Interviewer: The target is a bacterial MaoC-like domain-containing protein: MLILLILFQVNWNFRAPVRPGDTITGEVTVTQVRPDKPITDLDTRVVRGDGIVALQGSAVCYTMPLAR

The starting minibinder is: QNEDLAYSIAAALKALMLAIRRLMRELRKGGKSAKGYKVLATMTVDDEVYEENRELAEAALEANPNNFSGEMELFDAD

The predicted pose of the binder on its target:
């Protein structure tokens, strides 16, 4: 089964640079799930190995199963 | 410089895409939604990551260099 994921209403703020060789962690937290729709609200951030937040923001994710 | 910002955007997008794909696979497997559920994806950034995501990062930089708003399409095979 193939799944199409669409991020819409993305609102991200880039707070610090990421450089070659850095280790970074993407963090995604569910803030709301719609019970009658395939839509998930997310808090998002990216943190460098030194603890500095490189990106912080939110996204709304829509999932659509592709029948083929 | 603009190059440094584009690199940072590409790297951050990759890390988030990994985390989001993992989250969506976890939700599909369990069938349960969980407000507050958190997923982490850790990666090391290199030029290959930048090159894979360069076009998207450059488009984001052009549209909103410090605050990105818009839509992205992520494709996931399960």
């Amino acid at each position: 089964m193939l799944i199409l994921l669409i991020l819409f209403q993305v609102n991200w703020n880039f707070r610090a640079p990421v450089r070659p060789g850095d280790t970074i962690t993407g963090e995604v937290t569910v803030t709301q799930v719609r019970p009658d729709k395939p839509i998930t609200d997310l808090d998002t951030r990216v943190v460098r190995g030194d603890g500095i937040v490189a990106l912080q923001g939110s996204a709304v994710c829509y999932t659509m199963p592709l029948a083929r | 410089q603009n190059e440094d910002l584009a690199y940072s955007i590409a790297a951050a997008l990759k890390a988030l895409m990994l985390a989001i794909r993992r989250l969506m696979r976890e939700l599909r497997k369990g069938g349960k939604s969980a407000k507050g559920y958190k997923v982490l994806a850790t990666m090391t950034v290199d030029d290959e990551v930048y090159e894979e995501n360069r076009e998207l990062a450059e488009a984001a930089l052009e549209a909103n260099p410090n605050n990105f708003s818009g839509e992205m399409e992520l494709f996931d095979a399960d």

Designer: All the structures and outcomes here come from computation, with nothing measured in an experiment.

Interviewer: The first round makes the binder swaps Leu23→Ser/Leu27→Phe. What happens?

Designer: The variant ranks lower, so the starting design remains the parent sequence. In the binder's first helix, Leu23 rests against target Val30, which serine hardly reaches. Phe27 finds a new contact with target Val33, but that apparently doesn't make up for the lost hydrophobic packing.

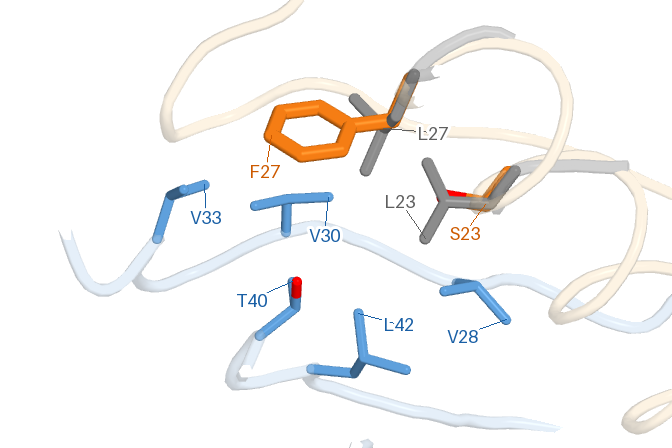
Leu23→Ser/Leu27→Phe, with old side chains in gray, new ones in orange, and target residues including Val28, Val30 and Val33 in blue. In every panel, a dashed line is a polar contact in that particular model; the discussion ignores those that don't recur across predictions.

Interviewer: What about Ala12→Glu/Ala41→Leu?

Designer: That pair is expected to help, and both swaps enter the parent sequence. On the helix, Glu12 keeps alanine's contacts with target Val46 and Leu55 and adds Val18 and Ala54, plausibly through the nonpolar stem of its side chain. Leu41, in the first strand, keeps the same backbone hydrogen bond to target Gly26. Neither swap can be credited alone.

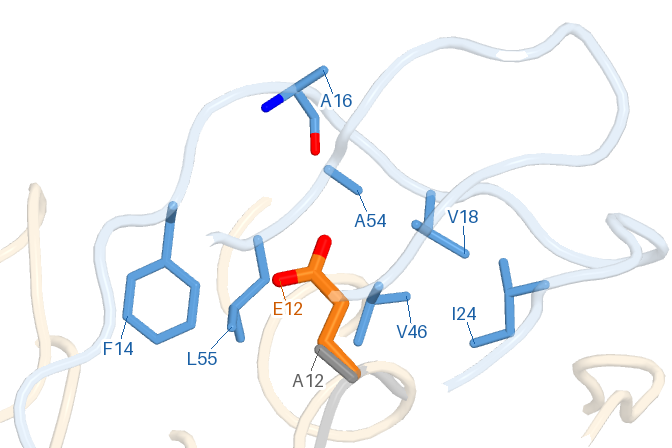
Ala12→Glu beside target Val18, Val46, Ala54 and Leu55.

Interviewer: And Lys38→Arg/Asn67→Ser?

Designer: Predicted affinity is about the same, and neither is kept. Arg38 adds a hydrogen bond to target Thr29, which the lysine already touches. In the binder's second strand, position 67 only grazes the target with either side chain.

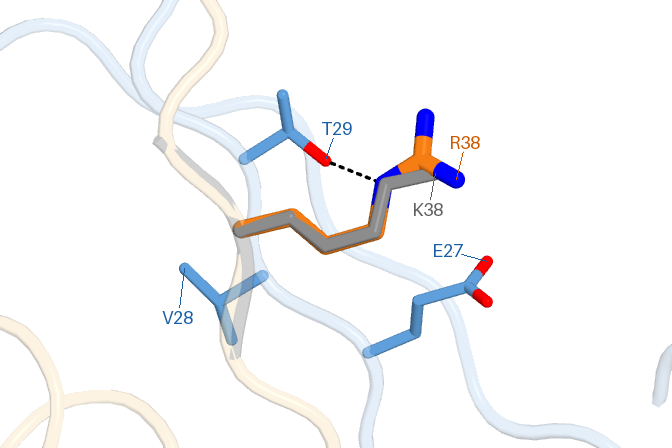
Lys38→Arg with target Glu27, Val28 and Thr29.

Interviewer: How does Glu73→Gln/Ala77→Glu fare?

Designer: It ranks higher and becomes the parent sequence. Both swaps sit in the third strand, where their own contacts don't explain the gain: Gln73 still lies against target Leu4, and Glu77, like alanine, only brushes target Met1 and Leu2. Elsewhere, binder Asn67 gains hydrogen bonds to target Asn13 and the Trp12 backbone, so the effect may be indirect.

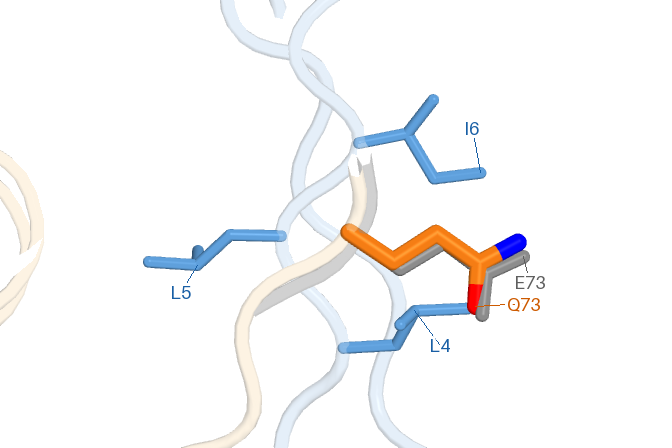
Glu73→Gln alongside target Leu4, Leu5 and Ile6.

Interviewer: What comes of Glu12→Tyr/Leu23→Trp/Val39→Leu/Asp78→Val?

Designer: Predicted affinity is far lower, so all are dropped. The aromatic rings reach further, Tyr12 to target Phe14 and Trp23 to target Thr40, Leu42 and Cys61. However, binder Met24 loses target Leu5 and Thr40, perhaps crowded by the tryptophan. Leu39 keeps its backbone bond to target Val28, while the backbone bond at binder position 78 shifts from target Met1 to Leu2. The cause can't be assigned to a single swap.

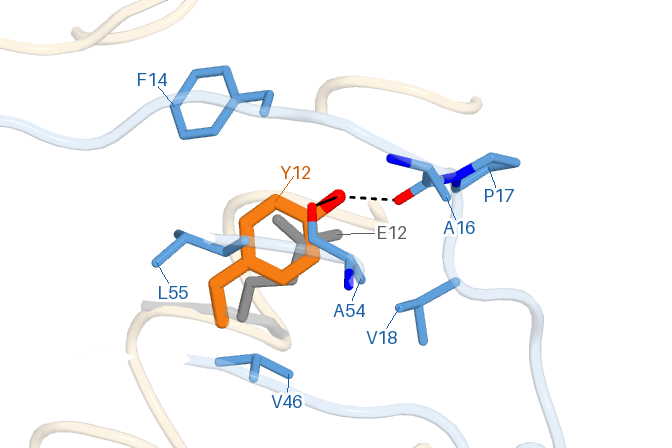
Glu12→Tyr among target Phe14, Ala16, Val18 and Ala54.

Interviewer: Take Gly70→Leu/Phe75→Leu.

Designer: That is expected to hurt badly, and the parent sequence stands. Binder Gly70 forms backbone hydrogen bonds with target Gln9 and Val10, whereas leucine there touches target Leu7 instead. Binder Phe75 nestles against target Leu2, Leu4 and Leu66, and its smaller replacement makes only glancing contact. Lost strand pairing, lost packing or both could be responsible.

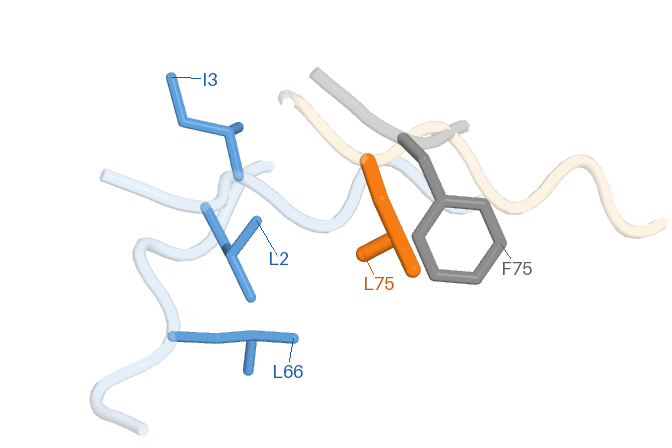
Phe75→Leu near target Leu2, Ile3 and Leu66, with the old binder laid onto the new pose.

Interviewer: What does Ser8→Glu/Thr42→Asn do?

Designer: It ranks far lower and is discarded. On the helix, Ser8 hydrogen-bonds to the backbone of target Val18. Glutamate stays against target Pro17 and Val18 but loses that bond. Binder Asn42 keeps threonine's bond to target Thr25 and adds one to the Ile24 backbone. I suspect the missing serine hydroxyl, though the swaps aren't separated.

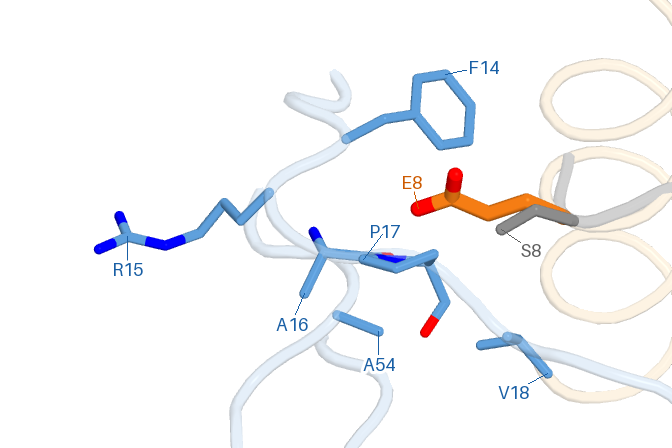
Ser8→Glu next to target Pro17 and Val18.

Interviewer: And the round with Leu27→Ile/Asn67→His?

Designer: Predicted affinity is lower, so the parent sequence is unchanged. Binder position 27 scarcely meets the target either way. Asn67 hydrogen-bonds to target Asn11, Asn13 and the Trp12 backbone, while histidine holds on to Asn11 alone. That thinner polar network may contribute, as may the loss of binder Glu71's contact with target Phe8.

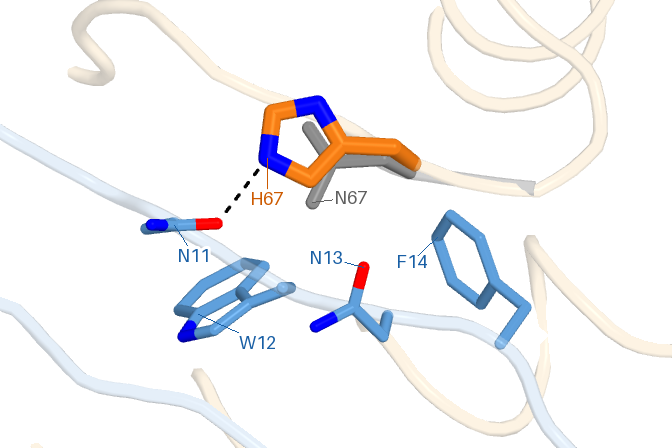
Asn67→His facing target Asn11, Trp12 and Asn13.

Interviewer: Suppose the pairing is Asn67→His/Phe75→Ile.

Designer: Then the design ranks far lower and is set aside. His67 again bonds only to target Asn11. Ile75 retains target Leu2 and Leu66 but loses Leu4. Both rounds that replace Phe75 fall steeply, suggesting that its broad ring suits this leucine patch, although each includes another swap.

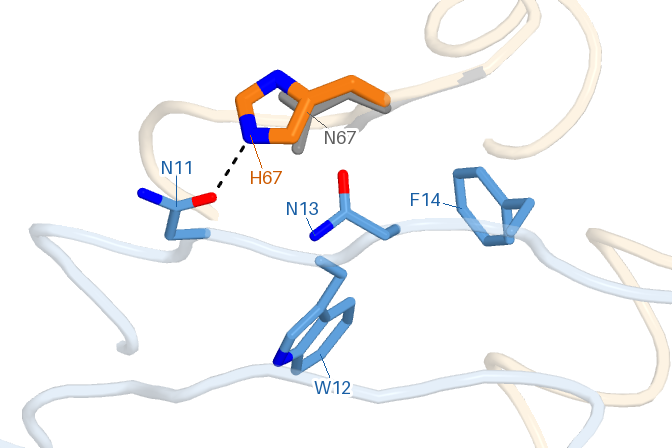
Asn67→His with the target stretch from Asn11 to Phe14.

Interviewer: How about Tyr7→Lys/Gly36→Asn/Lys38→Ala/Glu71→Met?

Designer: Together they are expected to hurt greatly, and none is kept. In the parent sequence, Tyr7 leans on target Arg19 and Pro20, Gly36 pairs with the backbone of target Val30, Lys38 touches target Thr29, and Glu71 meets target Phe8. The variant can't be placed reliably on the target, so I can't say which contacts survive.

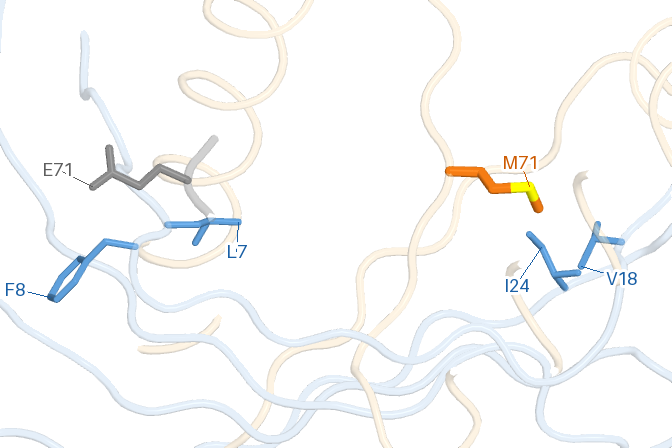
Glu71→Met near target Leu7 and Phe8, with the variant laid onto the earlier design's pose.

Interviewer: What happens with Leu13→Met/Ala15→Val/Leu27→Ile/Asn67→His?

Designer: Predicted affinity is higher, and all four join the parent sequence. Met13 keeps leucine's contact with target Trp12. Where Ala15 touches only target Ile24, valine also reaches Gly26 and Val46, plausibly filling spare hydrophobic space. Ile27 remains peripheral, and His67 rests on target Asn13 without asparagine's hydrogen bonds. Those two swaps ranked lower as a pair on the same parent sequence, so the gain seems to come from Met13, Val15 or both.

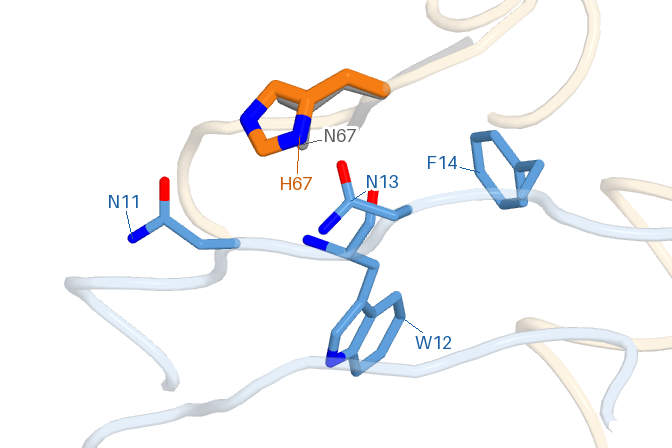
Asn67→His beside target Asn11, Trp12, Asn13 and Phe14.

Interviewer: Where does Glu12→Trp/Ala19→Val/Asn66→Met/Met72→Ile land?

Designer: It ranks lower and isn't adopted. Trp12 adds contacts with target Phe14 and Ala16, and Val19 settles against target Gly26 and Val28, which alanine only skims. Met66 preserves the backbone bond to target Phe14, and Ile72 still meets target Leu7 and Trp12. These contacts don't explain the drop, but they show that touching more of the target is no guarantee.

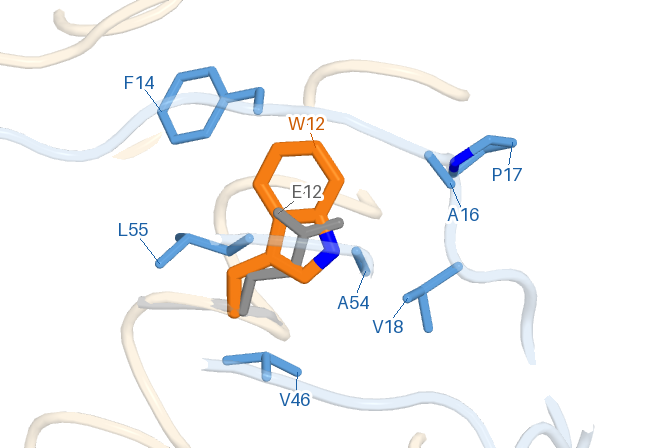
Glu12→Trp among target Phe14, Ala16, Val18, Val46 and Leu55.

Interviewer: And Ile20→Thr/Tyr37→Phe?

Designer: Those swaps are expected to hurt, so they are left out. From the helix, Ile20 fits against target Leu7, Val28 and Leu42, a greasy patch that the smaller, polar threonine largely lets go. Phe37 reproduces tyrosine's backbone bond and packing with target Val30, making position 20 the likelier cause.

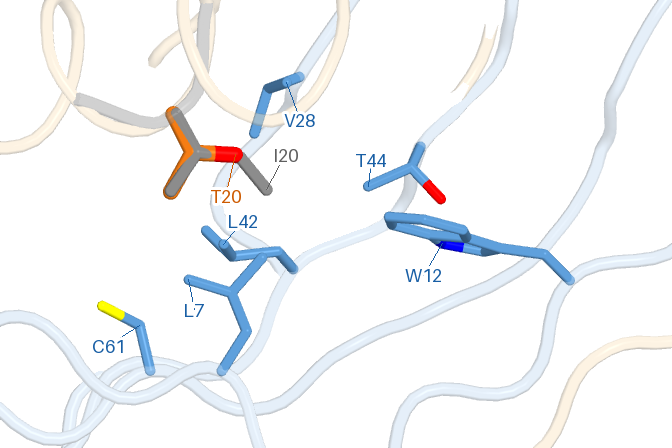
Ile20→Thr with target Leu7, Val28, Leu42 and Cys61.

Interviewer: What is the result of Arg28→Thr/Glu71→Asn?

Designer: Lower predicted affinity, and the parent sequence holds. Arg28, late in the helix, reaches target Ile3, while threonine seems too short to do so well. In a loop, Asn71 stays against target Phe8 and adds a bond to the Gln9 backbone. Further away, binder Lys38 loses its salt bridge to target Glu27, and binder Phe75 loses target Leu2.

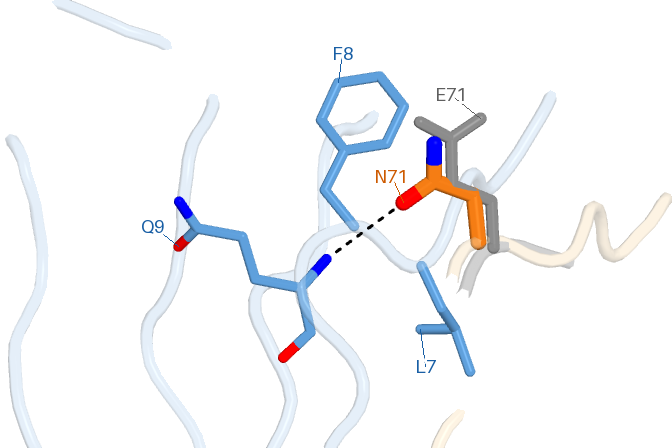
Glu71→Asn by target Leu7, Phe8 and Gln9.

Interviewer: How does Lys35→Val/Asn66→Trp compare?

Designer: It ranks lower, and neither swap carries forward. Both loop positions keep their contacts, Val35 with target Thr31 and Trp66 with the backbone of target Phe14. Again the binder loses Lys38's salt bridge and Phe75's contact with target Leu2. A small shift in pose might be involved, but nothing local accounts for the result.

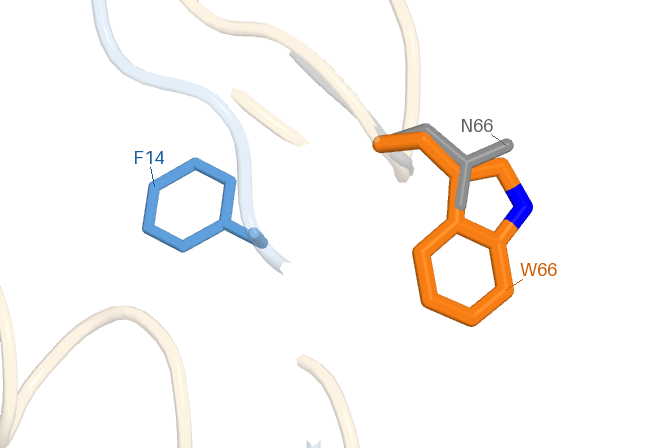
Asn66→Trp next to target Phe14.

Interviewer: What about Pro65→Ile/His67→Leu?

Designer: Predicted affinity is much lower, and both are rejected. Binder position 65 only brushes target Phe14 before and after, while Leu67 gives up histidine's contact with target Asn13. Leucine may suit those polar neighbours poorly, and removing proline may loosen the binder's loop.

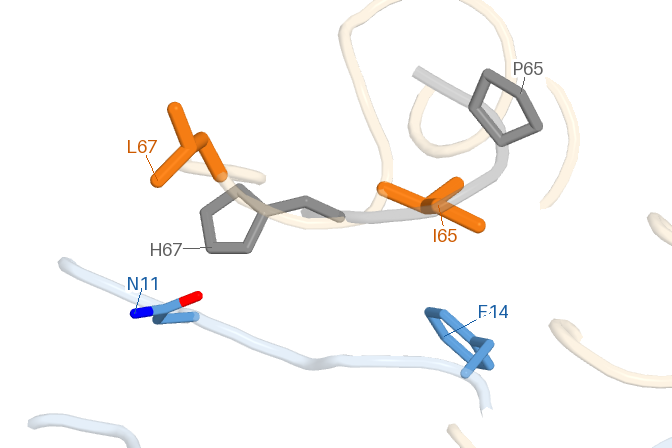
Pro65→Ile/His67→Leu near target Asn11 and Phe14, with the old binder laid onto the new pose.

Interviewer: Which design comes out best overall?

Designer: The one carrying Ala12→Glu/Leu13→Met/Ala15→Val/Leu27→Ile/Ala41→Leu/Asn67→His/Glu73→Gln/Ala77→Glu. It ranks far higher than the start, with a confidently predicted interface.

Its sequence is: QNEDLAYSIAAEMKVLMLAIRRLMREIRKGGKSAKGYKVLLTMTVDDEVYEENRELAEAALEANPNHFSGEMQLFDED

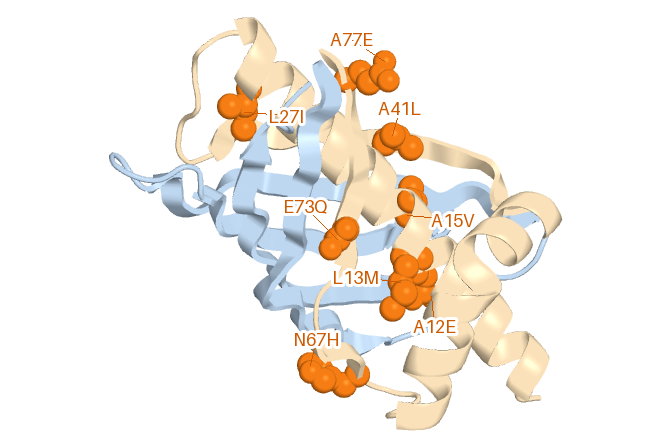
The final complex, with the target in pale blue, the binder in pale orange and side chains that differ from the start as orange spheres.

Interviewer: So what does this target want from a binder?

Designer: The predictions favor a helix lying on the target's hydrophobic surface, with strands that pair with the target's backbone. The binder's Gly36 to Val45 follows target Gly21 to Val30, and its Asn66 to Asp78 follows target Met1 to Phe14.

On the binder's helix, they favor a small hydrogen-bonding side chain at position 8, glutamate at 12, and moderate hydrophobic residues such as Met13, Val15, Leu16, Ile20, Leu23 and Met24. Further along, they favor keeping Pro65, a polar residue at 67, glycine at 70 and an aromatic ring at 75.

Designs rank lower when they put small polar residues at binder positions 20 or 23, bulky aromatics at 12 or 23, or aliphatic residues at 75. Since every round combines swaps, each of these preferences remains an inference.